Scientist: The target is glutaredoxin: MKVEIYGIPENVHKCYGCIEAQKLLKEKGIEYVFYPVLKEAKNDLGFEYDRPRIQELAKRARQRSLAFQYPRIFVDEKLIGGYLQLKQLIGD

The starting antibody Fv, numbered sequentially along each chain, is: VH: QVQLQQPGTELVNPGASLKMSCKTSGYTFTDFKIHWVKQTPGQGLEWIGAIDPEDGVTSYSQKFKGKATLTTDTSSSTAYMQLSSLTSEDSAVYYCARLKKARFDYWGQGTSVTVSS VL: QIVLTQSPSSLAVSVGEKVTLSCKSSQSLLIPVVGRDVLAWYQQKSGRSPKLLLHWASTRHSGVPDRFTGSGSGTDFTLTISSVKAEDLAVYYCQQFYSKYKTFGGGTKLEIK

The predicted pose of the binder on its target:
């Protein structure tokens, strides 16, 4: 099972779904790769888009818009959705 | 332990210029922008502008362009605001504040400026 | 420019009462990628500098009592004090960080009967 998460890293901004998805995968002993879509920046908000990463996500998700809800989770190269979908797939 | 120290009061003549200080301590001065805010009873809190101590880049509210000039001295961890051509309209309390990720988390105690009539 | 309108302009309540303060923005403050609104709340006691209470509309700053809560999204925001204490006598301001040009609400003066 290959799991990839596109999400907001906790050091940039708190994303409940991103945190809970990683927690669940760790509890189940499932390895995953986390792809941050935001990076720290010295601006008023304190972050900016990782534009190449979001463009990659849009291509994989077959979505024209770059507006996503996070996290976006792929299992075996298939987009399954966010935390709730992951919980349905591997949760108790 | 983060502190922004400002002089308490300044009395100045009309037409003069005033340079006020905001001395910082308890953090790395160049890591955060310093913003300046004017407070009057009639107009409340008004944003003046900001300076990045790392590179000296400034931004100003439209209302305060030409009135305020922001500078820093990294060797003393101090930000400065100069107000030019003072009038009674410039009588106010002026705050400096540290910007941290969409919030002003620390403020100076304010400098009360009175432009004598 | 983004205009923030606070209401009421003032109110007086007794200790222990619940207080709700409004801040309305002329445009949405939502940042879609994070699903959060770039609005801060400050408390200012007479003769003192403002103090940060909340940021991102609902996140309490370190050391702020949990009786202070923030809610709302988009253009309508609320600061709630669940049980007012005498020390809460202050003016409360909202502020947006959505644009480069920061603006503050006009404030709400909270008095204690």
């Amino acid at each position: 099972m290959k799991v990839e998460i596109y999400g907001i890293p906790e050091n940039v901004h708190k994303c409940y779904g991103c945190i809970e998805a990683q927690k669940l995968l760790k509890e189940k002993g499932i390895e995953y790769v986390f792809y941050p879509v935001l990076k720290e920046a010295k601006n008023d908000l304190g972050f900016e888009y990782d534009r190449p990463r979001i463009q990659e996500l849009a291509k994989r998700a077959r979505q024209r818009s770059l507006a996503f809800q996070y996290p976006r989770i792929f299992v075996d190269e298939k987009l399954i959705g966010g935390y709730l979908q992951l919980k349905q797939l591997i949760g108790d | 332990q983060v502190q922004l120290q400002q002089p308490g009061t300044e009395l100045v003549n009309p037409g003069a210029s005033l340079k006020m200080s905001c001395k910082t301590s308890g953090y790395t001065f160049t890591d955060f922008k310093i913003h300046w805010v004017k407070q009057t009873p009639g107009q409340g809190l008004e944003w003046i502008g900001a300076i990045d101590p790392e590179d000296g880049v400034t931004s100003y509210s439209q209302k305060f362009k030409g009135k305020a000039t922001l500078t820093t001295d990294t060797s003393s961890s101090t930000a400065y605001m100069q107000l030019s051509s003072l009038t009674s309209e410039d009588s106010a309390v002026y705050y400096c504040a540290r910007l941290k990720k969409a919030r002003f988390d620390y403020w100076g105690q304010g400098t009360s400026v009175t432009v004598s009539s | 420019q983004i205009v923030l309108t606070q209401s009421p302009s003032s109110l007086a309540v007794s200790v222990g009462e619940k207080v709700t303060l409004s801040c309305k923005s002329s445009q949405s403050l939502l940042i879609p990628v994070v699903g959060r609104d770039v609005l801060a709340w400050y408390q200012q006691k007479s003769g003192r500098s403002p103090k940060l209470l909340l940021h991102w509309a609902s996140t309490r700053h370190s050391g702020v009592p949990d009786r202070f809560t923030g809610s709302g999204s988009g253009t309508d925001f609320t600061l709630t004090i669940s049980s007012v204490k005498a020390e809460d006598l202050a003016v409360y301001y909202c502020q947006q960080f959505y644009s480069k040009y920061k603006t503050f609400g006009g404030g709400t003066k909270l008095e204690i009967k």

Colleague: All the structures and binding effects here are computed predictions, not laboratory measurements.

Scientist: Heavy Ala102 touches target Leu45 and bonds backbone to backbone with Asp44, while light Arg36 rests on target His13. Would heavy A102R with light R36N make the complex more or less stable?

Colleague: About equally stable, as predicted, so the start remains our reference. Arg102 adds a hydrogen bond to Leu45's backbone and Asn36 one to His13, but light Trp56 loses Leu45. The changes may cancel.

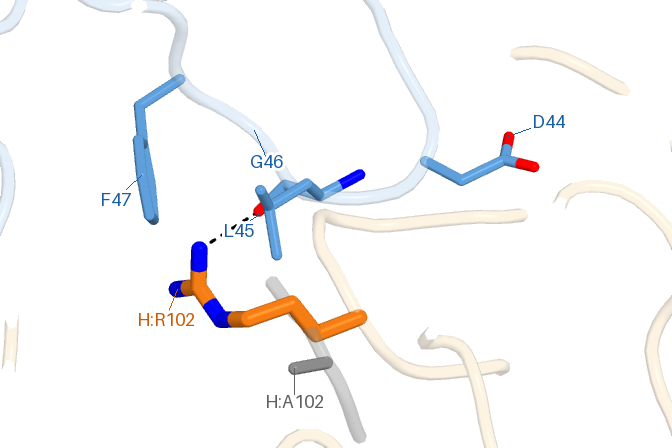
Heavy A102R near target Asp44 and Leu45, with the old side chain gray, the new one orange and target residues blue. The close-ups each come from a single predicted structure, whose polar contacts are dashed; the description keeps to bonds found in a majority of the models.

Scientist: Heavy Lys33 grazes target Lys42, Asn43 and Asp44. Light Pro32 has no steady contact, and light Val33 meets target Leu38, Tyr49 and Tyr70. What happens with heavy K33R and light P32L/V33A?

Colleague: Predicted binding improves, making this the reference. Arg33 forms a salt bridge with Asp44 and a hydrogen bond to Lys42's backbone. Leu32 reaches target Ala67, Phe68 and Gln69, while Ala33 keeps both tyrosines. Arginine's reach and leucine's added nonpolar surface may both help.

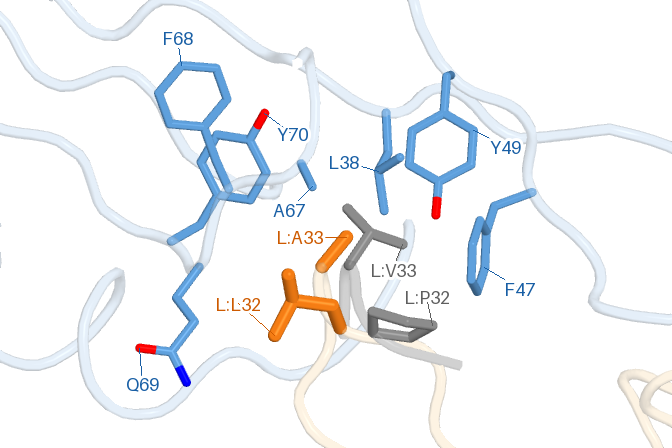
Light P32L/V33A beside target Tyr49, Ala67, Phe68, Gln69 and Tyr70.

Scientist: Heavy Asp31 skims target Lys42, heavy Leu99 lies against target Asp44, and light Val34 against target His13 and Phe47. Is binding better after heavy D31Y/L99F with light V34F?

Colleague: No, it's predicted to be far worse, with no reliable binding arrangement. Three new aromatic rings might crowd the interface, but none can be singled out.

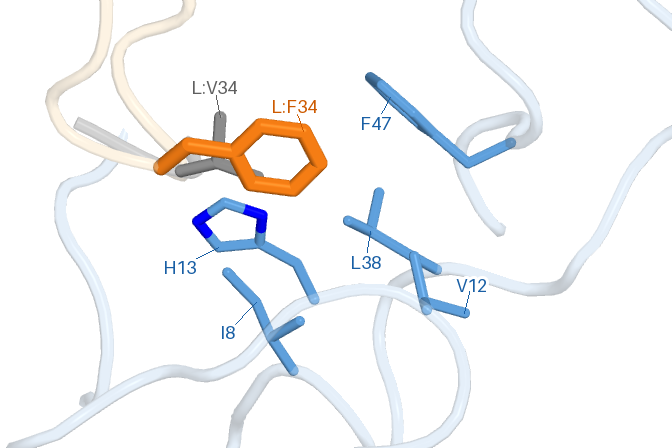
Light V34F near target His13 and Phe47.

Scientist: Heavy Phe32 only brushes target Lys42. Would heavy F32Y with light V34Y, again replacing the valine against His13 and Phe47, raise or lower stability?

Colleague: Predicted stability falls sharply, and the placement is again uncertain. Both mutants with a ring at light 34 fare badly, suggesting limited room, though each carries other replacements.

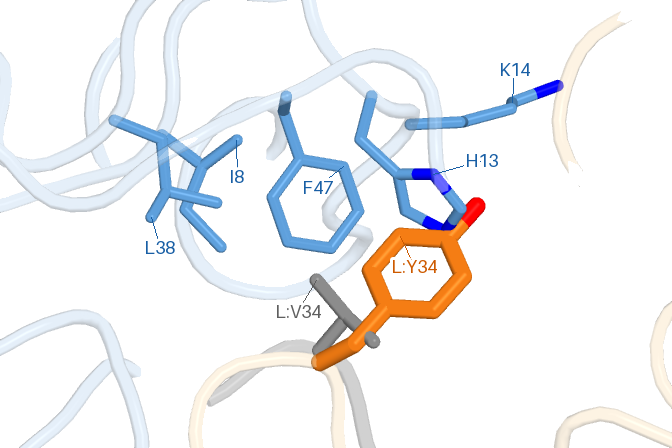
Light V34Y, laid onto the reference's pose, near target His13 and Phe47.

Scientist: Light Ile31 lightly touches target Leu45, Phe47 and Tyr49, and light Ala33 sits against target Tyr49 and Tyr70. What does light I31L/A33Y do to binding?

Colleague: It probably deteriorates greatly. Leu31 rests on Leu45, and Tyr33 meets target Tyr49, Leu66 and Ala67 but not Tyr70. Light Leu32 loses its whole patch, so the bulky ring may displace the loop.

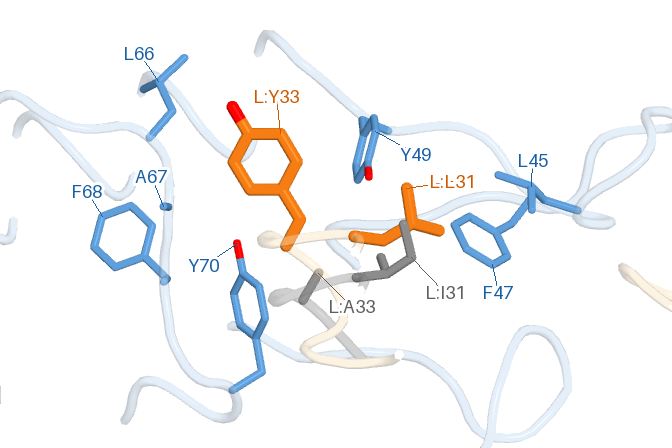
Light I31L/A33Y among target Leu45, Tyr49, Leu66, Ala67 and Tyr70.

Scientist: Take heavy D31S/L99D with light L32W/A33S. The heavy residues now border target Lys42 and Asp44, and the light pair covers Ala67 to Tyr70 and Tyr49. Better or not?

Colleague: Not better. The prediction is far worse and gives no dependable structure. Asp99 could repel Asp44, or tryptophan could be too large, but these replacements can't be separated.

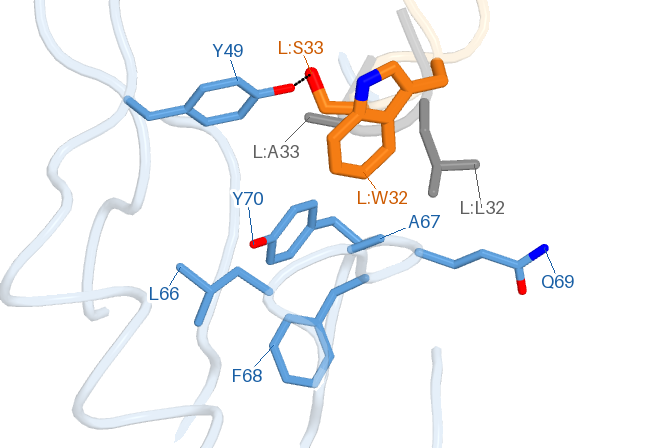
Light L32W/A33S near target Tyr49 and Ala67 to Tyr70.

Scientist: Heavy Val57 has no lasting contact, heavy Leu99 leans on target Asp44, and light Phe97 grazes target Leu45. With heavy V57G/L99N and light F97L, is the complex more or less stable?

Colleague: More stable in the prediction, and it becomes the reference. Asn99 and heavy His35 now hydrogen-bond to Asp44. Target Lys42 gains a salt bridge with heavy Asp31 but loses bonds to heavy Thr30, Arg33 and Asp52. An amide plausibly suits the charged Asp44 better than leucine does, though the other replacements may contribute.

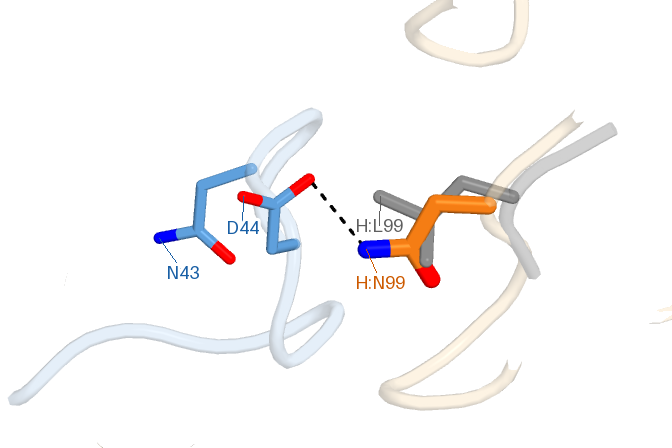
Heavy L99N beside target Asn43 and Asp44.

Scientist: Heavy Thr30 brushes target Lys42, which pairs with heavy Asp31. Light Leu32 and Ala33 still cover target Ala67 to Tyr70 and Tyr49. What happens with heavy T30I/D31W and light L32V/A33S?

Colleague: Expected binding drops steeply. Ile30's backbone bonds to Lys42 and Ser33 to Tyr49, but Trp31 cannot keep the salt bridge, Val32 hardly reaches its patch, and light Arg36 loses a hydrogen bond to target His13. Together, the losses may outweigh the gains.

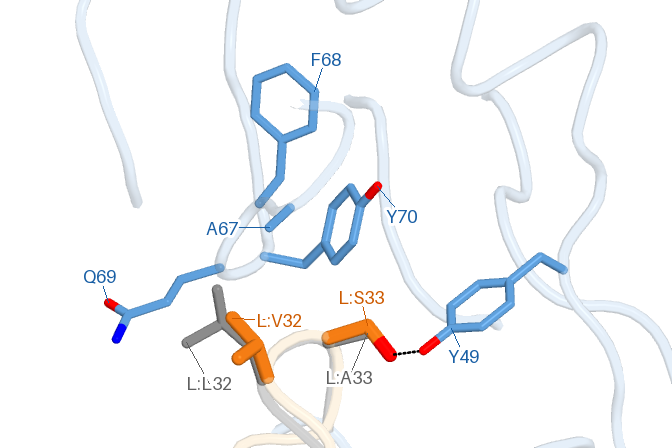
Light L32V/A33S facing target Tyr49, Phe68, Gln69 and Tyr70.

Scientist: Heavy Asn99 hydrogen-bonds to target Asp44, and light Lys102 forms a salt bridge with it. Is binding better after heavy N99K with light K102R?

Colleague: No, far worse by prediction, without a trustworthy pose. Asp44 already has heavy Arg33 and light Lys102 nearby, so further bulk and positive charge may overcrowd it.

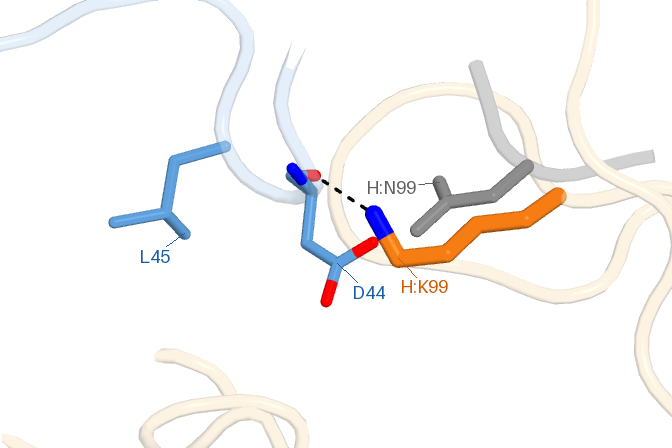
Heavy N99K near target Asp44 and Leu45.

Scientist: Heavy Thr30 just reaches target Lys42, and light Leu32 lies on target Ala67, Phe68 and Gln69. How would heavy T30K with light L32I affect stability?

Colleague: Predicted stability is about equal, so the reference stays. Lys30 and Ile32 make only faint contact, and light Arg36 no longer rests on target His13. Close packing at light 32 seems dispensable here.

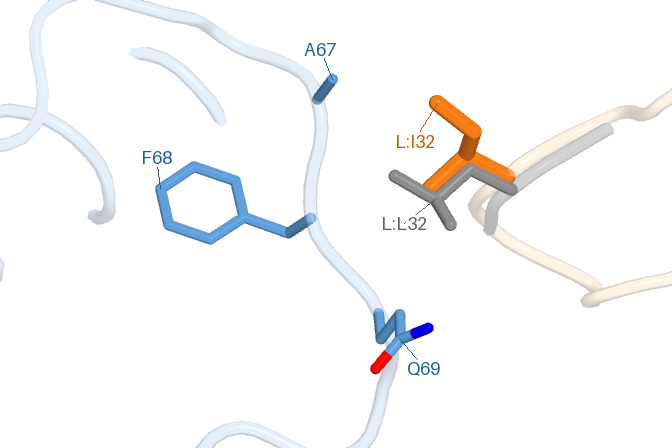
Light L32I beside target Ala67, Phe68 and Gln69.

Scientist: Heavy Asp31 and light Lys102 form salt bridges with target Lys42 and Asp44, respectively. What happens with heavy D31P and light K102R?

Colleague: Binding probably deteriorates badly. Arg102 keeps its bridge, but Pro31 loses Lys42 and heavy Arg33 loses target Asn43. Proline may distort the loop, although both mutants carrying K102R fare poorly, so arginine remains suspect too.

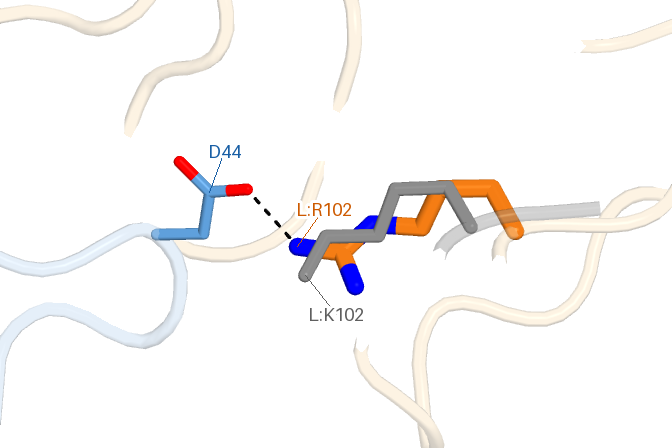
Light K102R next to target Asp44.

Scientist: Heavy Arg33 touches target Asn43 and pairs with Asp44, while light Ala33 meets target Tyr49 and Tyr70. Is heavy R33K with light A33Y better?

Colleague: No. Predicted binding is much worse, and no clear arrangement emerges. Lysine hardly reached Asp44 in the starting design, and tyrosine may again be too bulky.

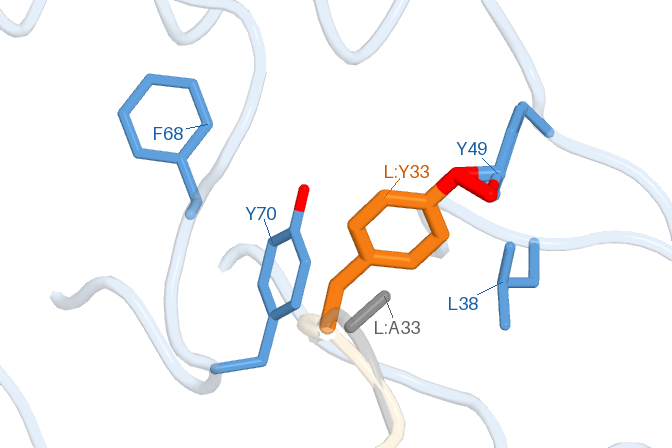
Light A33Y near target Tyr49 and Tyr70.

Scientist: Light Leu30 has no steady partner, and light Arg36 touches and hydrogen-bonds to target His13. Would light L30Y/R36D make the complex more or less stable?

Colleague: More stable, as modelled, so this is now the reference. Tyr30 grazes target Gln69, Asp36 keeps both interactions with His13, and heavy Lys101 bonds to target Asn11's backbone. A short acid may suit the histidine better, though Tyr30 could share the credit.

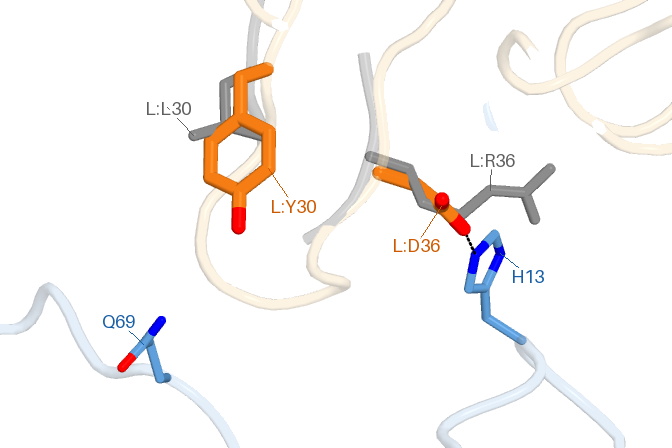
Light L30Y/R36D with target His13 and Gln69.

Scientist: What happens with heavy K100Y/F104Y and light G35N/Y101T? None of the old residues steadily touches the target.

Colleague: Binding probably improves, and this mutant becomes the reference. The new residues make no steady contact either, and heavy Asn99 loses a hydrogen bond to target Asp44, though it bonds to that residue's backbone. The contacts don't explain the gain.

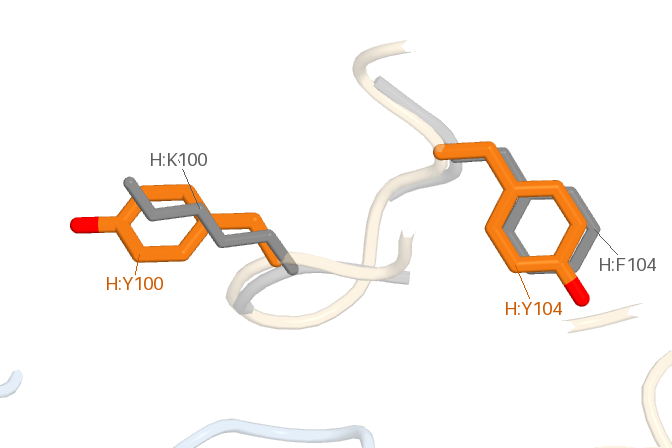
Heavy K100Y/F104Y, with no target residue close enough to draw.

Scientist: Heavy Arg33 and Asn99 hold target Asp44, and light Trp56 covers target His13, Leu45 and Phe47. Is binding better after heavy R33Y/N99Q with light W56S?

Colleague: No, the prediction is far worse. Tyr33 and Gln99 bond to the target backbone along Lys42 to Asp44, but Arg33's salt bridge is gone, and heavy His35 and Ala102 lose their bonds to Asp44. Ser56 scarcely reaches His13. Losing both polar anchoring and aromatic cover likely matters.

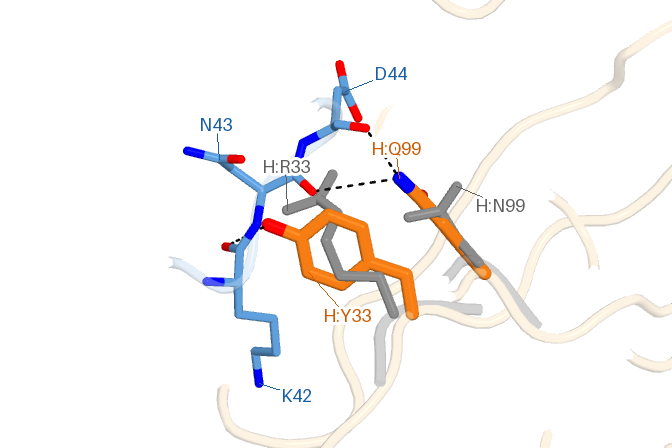
Heavy R33Y/N99Q beside target Lys42, Asn43 and Asp44.

Scientist: Heavy Arg33 pairs with target Asp44, and heavy Lys101 bonds to target Asn11. Light Ile31 touches target Leu45, and light Asp36 holds target His13. Would heavy R33G/K101R with light I31Y/D36R raise or lower stability?

Colleague: Predicted stability is far lower. Arg101 adds a salt bridge with target Glu40, and Tyr31 spreads over target Leu45, Phe47 and Tyr49. But Gly33 loses contact, Arg36 only skims His13, and light Ala33 leaves target Tyr70. The additions apparently cannot offset those losses.

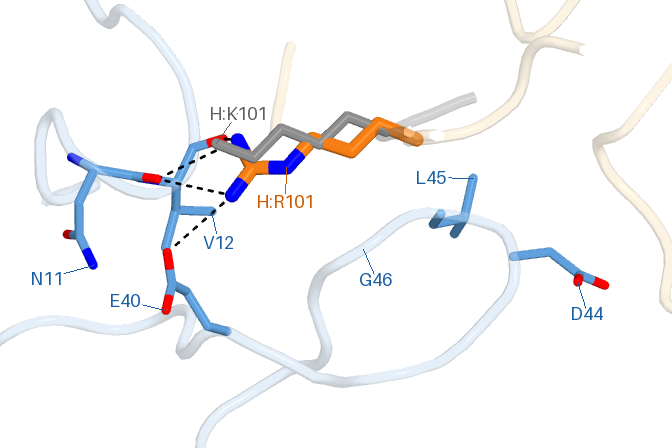
Heavy K101R among target Asn11, Val12, Glu40 and Leu45.

Scientist: Which design comes out best overall?

Colleague: The one carrying heavy K33R/V57G/L99N/K100Y/F104Y and light L30Y/P32L/V33A/G35N/R36D/F97L/Y101T. It is predicted to bind far better than the start, with a confidently modelled interface: VH: QVQLQQPGTELVNPGASLKMSCKTSGYTFTDFRIHWVKQTPGQGLEWIGAIDPEDGGTSYSQKFKGKATLTTDTSSSTAYMQLSSLTSEDSAVYYCARNYKARYDYWGQGTSVTVSS VL: QIVLTQSPSSLAVSVGEKVTLSCKSSQSLYILAVNDDVLAWYQQKSGRSPKLLLHWASTRHSGVPDRFTGSGSGTDFTLTISSVKAEDLAVYYCQQLYSKTKTFGGGTKLEIK

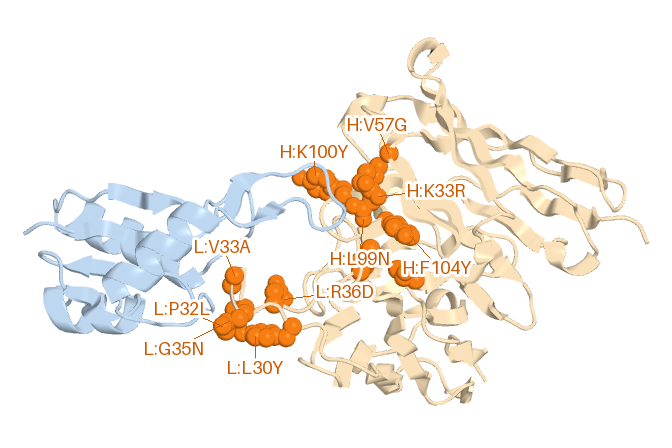
The final complex, with the target pale blue, the binder pale orange and side chains that differ from the start as orange spheres.

Scientist: So what does this target want from a binder?

Colleague: The predictions favor a polar network around target Asp44: salt bridges from heavy Arg33 and light Lys102, with hydrogen bonds from heavy His35, Asn99 and the Ala102 backbone. Heavy Glu54 supplies an acid for target Lys42.

They also favor nonpolar cover for target Leu45, Phe47 and His13 from light Ile31, Val34, Val38 and Trp56, with light Asp36 hydrogen-bonding to His13. Light 33 seems best kept small against target Tyr49 and Tyr70, and light 32 accepts leucine or isoleucine.

They discourage rings at light 33 or 34, giving up heavy Arg33 or light Lys102, and placing a charge at heavy 99. Those replacements all came with others, so their individual effects remain inferences.